# Antibody variants against the addiction module toxin RelE

The target is the addiction module toxin RelE from Coriobacteriia.

Target sequence: MPSVELRIADEFVEALAEVYSEHVLAGIEMALNSLKLFPESGSPRVRQSLIARYGEGLRQLVVSHFVIVYRYRSNTVDALALVYGPTIV

Starting antibody Fv, numbered sequentially along each chain: VH: QVQLVQSGAEVKKPGSSVKVSCKASGYGFTYSSMHWVRQAPGQGLEWIGVIYPRDGDTAYNQKFKGRATITADKSTSTAYMELSSLRSEDTAVYYCARNFYFANVIDSKSDVWGQGTLVTVSS VL: QIQLTQSPSSLSASVGDRVTITCSASSSIDDLYWYQQKPGKAPKAWIYKASRLQSGVPSRFSGSGSGTDYTLTISSLQPEDFATYYCQQYSNDRWTFGGGTKVEIK

Here is the predicted structure of the unmutated complex.
Amino acid sequence: MPSVELRIADEFVEALAEVYSEHVLAGIEMALNSLKLFPESGSPRVRQSLIARYGEGLRQLVVSHFVIVYRYRSNTVDALALVYGPTIV
Amino acid sequence: QVQLVQSGAEVKKPGSSVKVSCKASGYGFTYSSMHWVRQAPGQGLEWIGVIYPRDGDTAYNQKFKGRATITADKSTSTAYMELSSLRSEDTAVYYCARNFYFANVIDSKSDVWGQGTLVTVSS
Amino acid sequence: QIQLTQSPSSLSASVGDRVTITCSASSSIDDLYWYQQKPGKAPKAWIYKASRLQSGVPSRFSGSGSGTDYTLTISSLQPEDFATYYCQQYSNDRWTFGGGTKVEIK
């Protein structure tokens, strides 16, 4: 059974580097690891501005006050952006 | 702010040891790698080794053949580099430097260096 | 392991000059980094991933290259650019530095 591949975009890592809380970072890491097992668990309800920037097929997953914006396609999860949740919805 | 603050200058005799500290603040200490680099007067940068504070994994430049020991204390967010059997050619400024590290990905943009610690080895 | 060879080791230049520094790797590498260092100070991250400027780095700086051959260029040298520049790469957790290029006032 092929395992889901996780790829993390440069923009995502740059956003992570500004997160000071180890607890929040651990939560985001756990969420990303869970996507390797359950890649479709995130909500497909993603605002239009993100679709315009990253294209179709987006999903999002909330961790603390942050939102992981990702795409699952061809057995690969692409973690595309980490955004502050209150400013999205 | 991300900051690395190193211990003060040291004067040592040949054959002794030195332990330099590097206290980190302003980021997730276990989501980083900490490197040690030295620079002899008028010379280039020389990598000593690295520690990953999360699990204590280390790697060393072979040149230091077990003379260097890098450790980290997660409770104080402090990394240490100890160099034993000191020689006059070990006279250098010793720097700590961190990379952000997350899920086996290293952030190449966010690189922070300590202020340096002068270690002088003389009789 | 991979060796990085910088050229030149030093150069003298005037304000306004175009300066080019090269860094050659002994075998192909994925990413190259540049640091600027002024006397008595720690190195500062300057260019990452061969061509991307760190925040606050003036646009007169540029980086290019891939594989084994990389360059750092200053289009019009300013007084604050007199420093030593190091290239750096990492693989398998190891950092490797070039020998440095000292840019001096003529």

All structures, and all verdicts on whether binding rises, falls or holds, are computed rather than measured.

## Heavy Thr30→Ser

Problem: What happens when heavy Thr30 in CDR-H1 loses its methyl group?

Solution: Computed binding is about the same, so the start remains the working design. Threonine touches target Glu22 and hydrogen-bonds to it. Serine bonds to the same glutamate through both side chain and backbone, which suggests that the methyl group is dispensable.

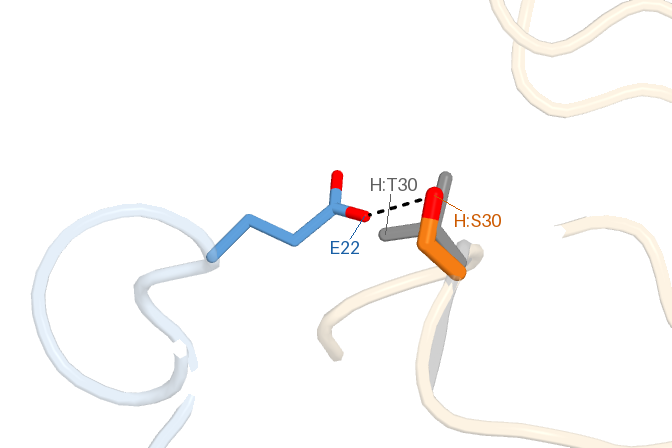
Heavy Thr30→Ser beside target Glu22, with the old side chain gray, the new one orange and the target blue. Each close-up shows one of several predicted models, with close polar atoms joined by dashes; the text counts only contacts that most of the models share.

## Heavy Phe102→Met

Problem: How does methionine compare with phenylalanine at heavy 102 in CDR-H3?

Solution: The calculation disfavors it, and Phe102 stays. The ring lies against target Leu16, Leu25, Ile28, Glu29 and Leu32, a largely hydrophobic patch. A flexible chain may fill this space less well, but the variant cannot be placed reliably, so its contacts are unknown.

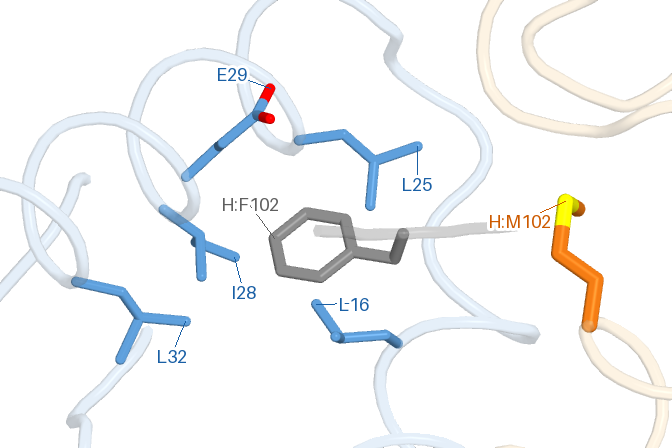
Heavy Phe102→Met laid onto the earlier pose, with target Leu16, Leu25, Ile28, Glu29 and Leu32.

## Heavy Phe100→Ile + Phe102→Val

Problem: What follows when both CDR-H3 phenylalanines become branched aliphatic residues?

Solution: Predicted binding is weaker, and neither replacement is kept. Heavy Phe100 normally covers target Val13, Leu16, Ala17 and Leu25, adjoining the Phe102 patch. No dependable pose emerges with the smaller pair, hinting that hydrophobicity without the right size and shape is insufficient.

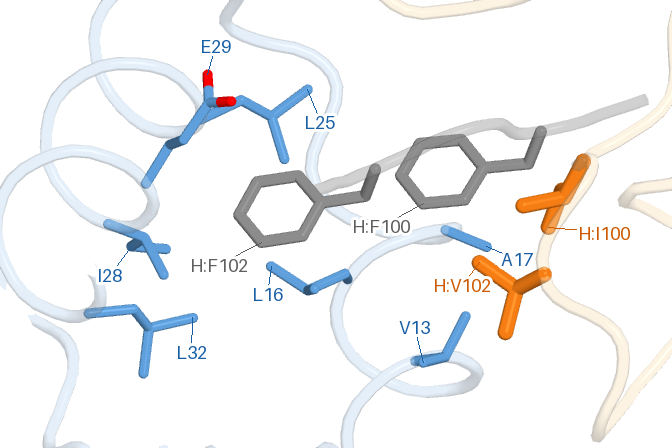
Heavy Phe100→Ile + Phe102→Val laid onto the earlier pose, with target residues including Val13, Leu16 and Leu25.

## Heavy Phe102→Trp + light Tyr48→Arg

Problem: How does a larger ring at heavy 102 fare alongside an arginine in the light framework?

Solution: The variant is inferior by the score and is set aside. Light Tyr48 only grazes target Glu14, whereas heavy Phe102 is central to the interface. Tryptophan may be too bulky there, but the binding geometry is uncertain and either replacement could be responsible.

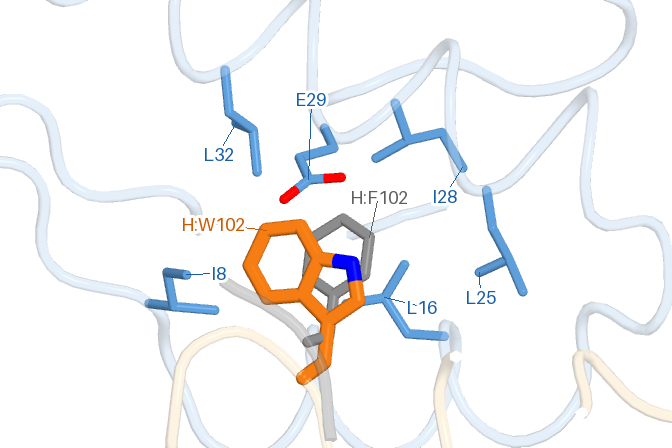
Heavy Phe102→Trp with target Ile8, Leu16, Leu25, Ile28, Glu29 and Leu32.

## Heavy Gly28→Thr + Ala103→Met

Problem: What comes of enlarging two small residues, one in CDR-H1 and one in CDR-H3?

Solution: Computed binding goes up sharply, and this becomes the working design. Heavy Gly28 scarcely reaches target Tyr20, Glu22 and Leu25, while threonine rests against them. Heavy Ala103 only brushes target Ile8 and Glu29, while methionine settles against Leu6, Glu29 and Leu32. Both plausibly fill empty space, though their shares cannot be separated.

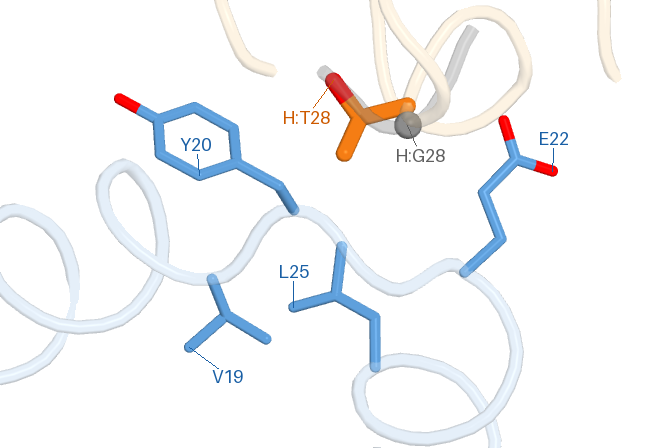
Heavy Gly28→Thr with target Val19, Tyr20, Glu22 and Leu25.

## Heavy Arg54→Tyr

Problem: What is the effect of tyrosine in place of this CDR-H2 arginine?

Solution: It is strongly disfavored by the calculation, so Arg54 remains. Arginine forms a salt bridge with target Glu29, and tyrosine touches that residue without offering a countercharge. Other contacts also disappear: heavy Thr28 and Phe102 leave target Leu25, and heavy Asp107 leaves target Val13. The charge pair may help seat the wider interface.

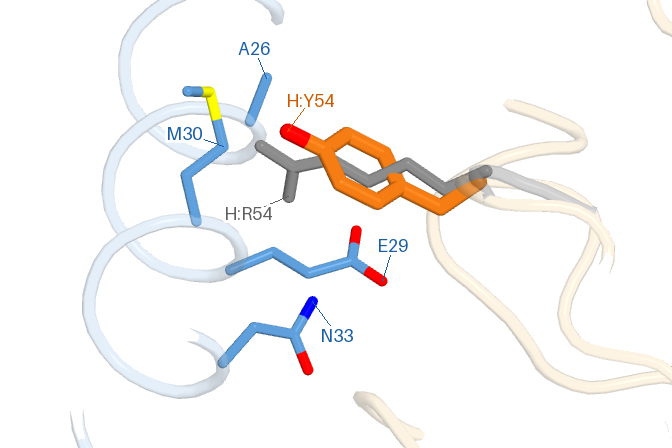
Heavy Arg54→Tyr, the old binder laid onto the new pose, with target Ala26, Glu29, Met30 and Asn33.

## Heavy Thr30→Ser + Met103→Leu

Problem: How does serine at heavy 30 fare together with leucine at heavy 103?

Solution: Computed binding goes down, and the pair is dropped. Serine preserves the hydrogen bonds to target Glu22. Leucine still meets target Glu29 and Leu32 but exchanges Leu6 for Ile8. Since serine alone made little difference earlier, leucine is the likelier cause.

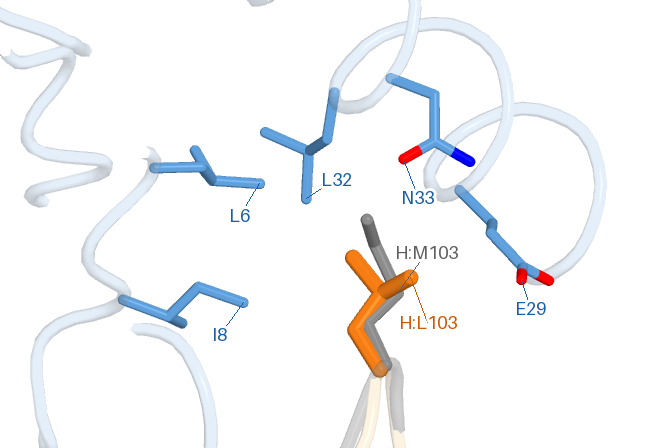
Heavy Met103→Leu with target Leu6, Ile8, Glu29, Leu32 and Asn33.

## Heavy Ser108→Trp

Problem: What does a bulky tryptophan do at heavy 108 in CDR-H3?

Solution: Predicted binding is stronger, and Trp108 joins the working design. Neither serine nor tryptophan keeps a lasting hold on the target, so direct contacts do not explain the gain. A hydrogen bond appears between heavy Thr28 and the backbone of target Tyr20, which may reflect an indirect effect.

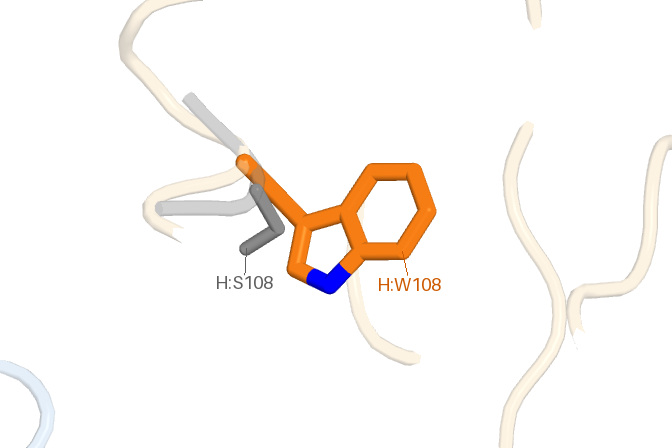
Heavy Ser108→Trp, with no target residue near enough to draw.

## Light Tyr48→Ser

Problem: What happens when this framework tyrosine shrinks to serine?

Solution: The score is essentially unchanged, and the working design keeps tyrosine. Its ring makes only glancing contact with target Glu14, and serine makes no persistent contact. This peripheral position seems to contribute little.

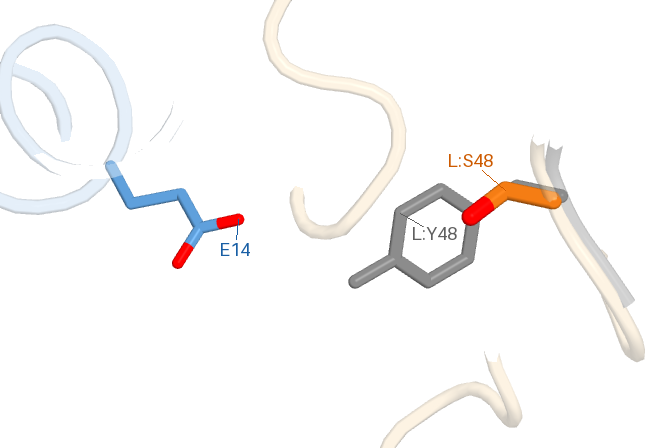
Light Tyr48→Ser with target Glu14.

## Heavy Arg54→Ser + Asp107→Leu

Problem: What results from removing a positive charge in CDR-H2 and a negative one in CDR-H3?

Solution: The combination is computed to be highly unfavorable and is discarded. Leucine keeps aspartate's contacts with target Val13 and Glu14 while removing a like charge near Glu14. Serine, however, gives up the salt bridge to target Glu29. Heavy Phe100 also loses target Leu25, and heavy Met103 loses target Leu6. The missing bridge probably outweighs any relief of repulsion.

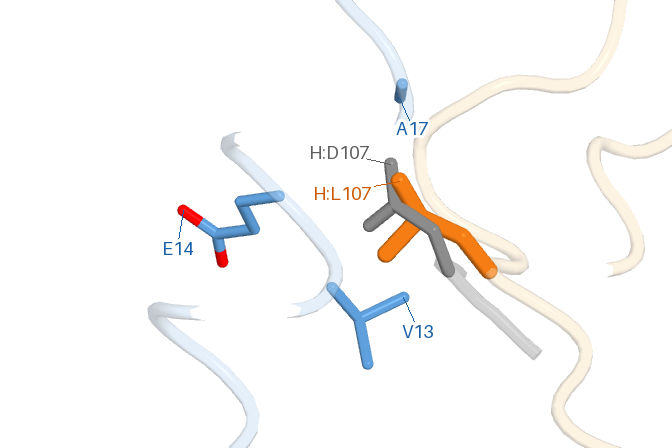
Heavy Asp107→Leu with target Val13, Glu14 and Ala17.

## Heavy Met103→Leu

Problem: How does leucine at heavy 103 perform as the only replacement?

Solution: It is inferior by the score, so Met103 stays. Methionine now spans target Leu6, Ile8, Glu29 and Leu32, and leucine retains all but Leu6. Heavy Phe102 also loses target Ile8, and heavy Thr28 trades its hydrogen bond to target Tyr20 for simple contact. The longer, unbranched chain appears to fit this surface better.

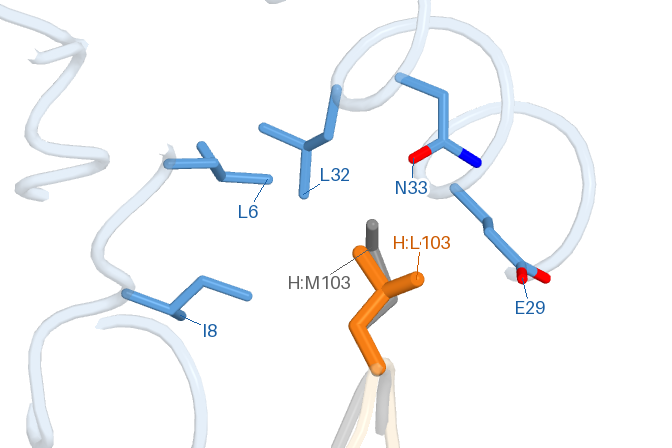
Heavy Met103→Leu among target Leu6, Ile8, Glu29, Leu32 and Asn33.

## Heavy Phe102→Gln + Asp107→Lys

Problem: What do an amide at heavy 102 and a reversed charge at heavy 107 bring?

Solution: Predicted binding is far weaker, and both are rejected. Lysine could in principle attract target Glu14, which lies close to Asp107, but glutamine puts a polar group where phenylalanine meets leucines and isoleucines. That mismatch is a likely cause, although no trustworthy pose is available to confirm it.

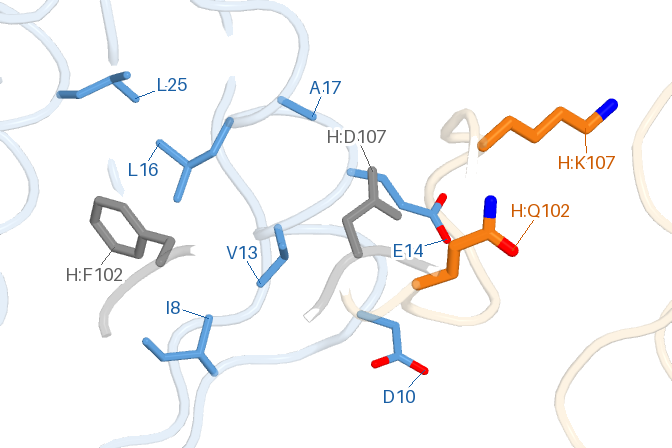
Heavy Phe102→Gln + Asp107→Lys laid onto the earlier pose, with target residues including Ile8, Glu14, Leu16 and Leu25.

## Heavy Arg54→Phe

Problem: How does a nonpolar ring fare at heavy 54?

Solution: Computed binding falls, and arginine is retained. The salt bridge to target Glu29 gives way to a faint touch, and heavy Met103 loses target Leu6. As with tyrosine and serine, the absence of positive charge is the probable cost.

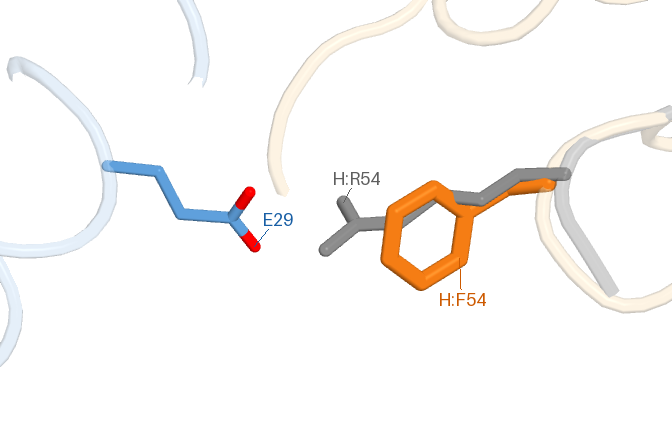
Heavy Arg54→Phe with target Glu29.

## Heavy Thr28→Ser + Arg54→Lys

Problem: What happens with serine at heavy 28 and lysine at heavy 54?

Solution: The calculation finds little difference, so the working design stands. Lysine preserves the salt bridge to target Glu29, supporting the idea that charge is what counts there. Serine lets go of target Tyr20 and Leu25 but hydrogen-bonds to Glu22. New backbone bonds from heavy Phe29 and Thr30 to that glutamate may help compensate.

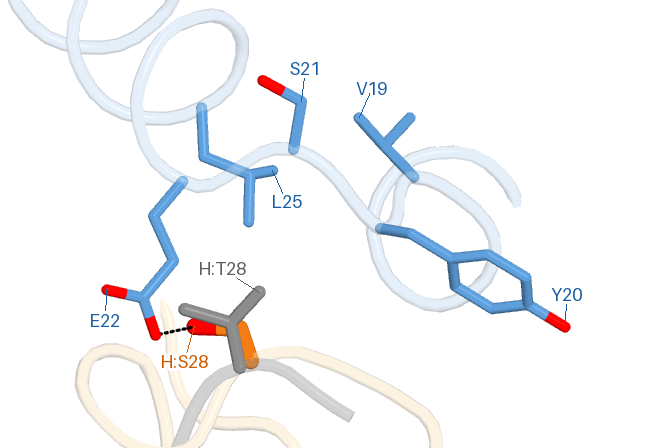
Heavy Thr28→Ser with target Val19, Tyr20, Ser21, Glu22 and Leu25.

## Heavy Tyr31→Leu + Phe100→Trp

Problem: What follows from removing a ring in CDR-H1 while enlarging one in CDR-H3?

Solution: The variant is far inferior by the score and is not kept. Heavy Tyr31 leans on target Leu25 and hydrogen-bonds to Glu29, a bond that leucine's side chain cannot make. Tryptophan may also crowd the Phe100 site around target Val13 and Leu16. The modelled arrangement is too uncertain to test either explanation.

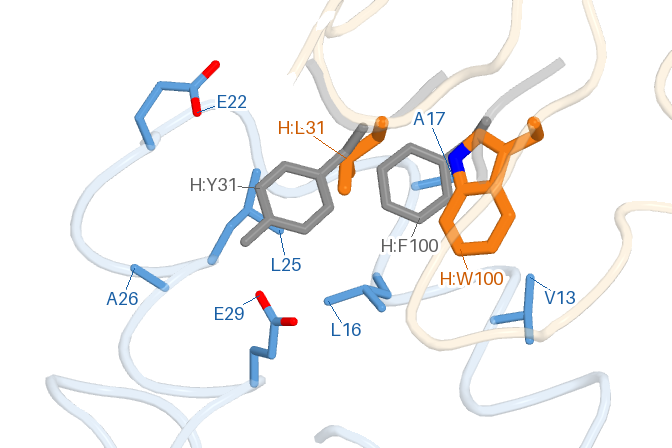
Heavy Tyr31→Leu + Phe100→Trp with target residues including Val13, Leu16, Leu25 and Glu29.

## Heavy Gly26→Val + Asn104→Gly

Problem: What is the result when CDR-H1 loses a glycine and CDR-H3 acquires one?

Solution: The pair is favored by the calculation and enters the working design. Heavy Gly26 only skims target Tyr20, and Asn104, Val26 and Gly104 have no stable target contacts. Nearby, heavy Tyr27 and Thr28 come to rest on target Tyr20, and the heavy Phe29 backbone bonds to target Glu22. Meanwhile, Thr28 loses its hydrogen bond to Tyr20, and heavy Met103 loses target Leu6, so that contact seems inessential. Altered loop shape may explain the gain, but neither replacement is isolated.

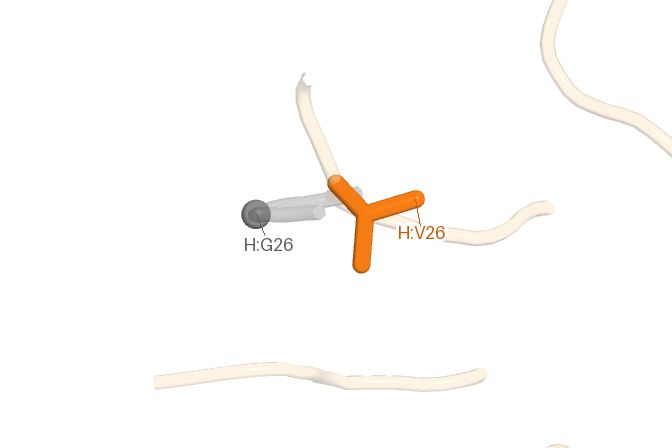
Heavy Gly26→Val, with no target residue close enough to show.

## Heavy Tyr27→Pro + Phe102→Tyr

Problem: How do proline at heavy 27 and an added hydroxyl at heavy 102 fare?

Solution: Predicted binding holds about level, and neither is adopted. Proline maintains the contact with target Tyr20. Heavy Tyr102 still meets target Leu16, Leu25 and Glu29, losing Ile8, Ile28 and Leu32 but hydrogen-bonding to the backbones of Leu25 and Glu29. Those bonds may offset the reduced hydrophobic contact.

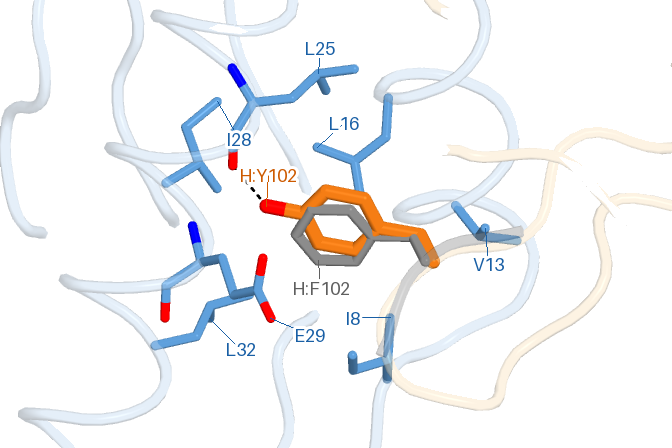
Heavy Phe102→Tyr with target residues including Leu16, Leu25, Ile28, Glu29 and Leu32.

## The final design and what RelE wants from a binder

The best design overall carries heavy Gly26→Val + Gly28→Thr + Ala103→Met + Asn104→Gly + Ser108→Trp. Its predicted binding is far stronger than the start's, and its interface is modelled with confidence.

Final sequence: VH: QVQLVQSGAEVKKPGSSVKVSCKASVYTFTYSSMHWVRQAPGQGLEWIGVIYPRDGDTAYNQKFKGRATITADKSTSTAYMELSSLRSEDTAVYYCARNFYFMGVIDWKSDVWGQGTLVTVSS VL: QIQLTQSPSSLSASVGDRVTITCSASSSIDDLYWYQQKPGKAPKAWIYKASRLQSGVPSRFSGSGSGTDYTLTISSLQPEDFATYYCQQYSNDRWTFGGGTKVEIK

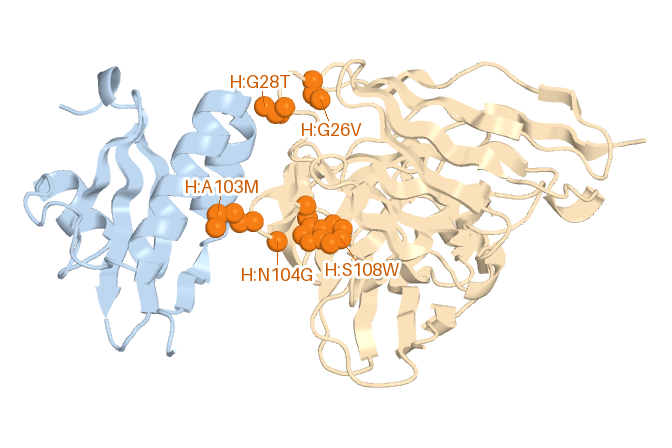
The whole final complex, with the target pale blue, the binder pale orange and side chains that differ from the start as orange spheres.

The predictions favor a CDR-H3 that covers the hydrophobic face of the target's helices. Heavy Phe100 and Phe102 share target Leu16 and Leu25, while heavy Met103, preferred over leucine, lies against Ile8, Glu29 and Leu32. A six-membered aromatic ring appears to suit heavy 102, since tyrosine is the only alternative tried there in a variant that holds level.

Around this core, the calculation favors partners for the target's acidic residues. Heavy 54 calls for a positive charge facing target Glu29, from arginine or apparently lysine, and heavy Tyr31 hydrogen-bonds to the same glutamate. Threonine or serine at heavy 28 and 30 suits the area around target Glu22. In the final model, heavy Lys109 also pairs with target Glu14, and light Lys49 and Arg52 with target Asp10, though no variant tests these positions. Heavy Trp108 and the Val26 and Gly104 pair are favored without steady target contact, perhaps through loop shape.

The predictions argue against neutral residues at heavy 54 and nonaromatic ones at heavy 102. On the less direct evidence of paired replacements, they also discourage tryptophan at heavy 100 or 102, isoleucine at heavy 100 and leucine at heavy 31.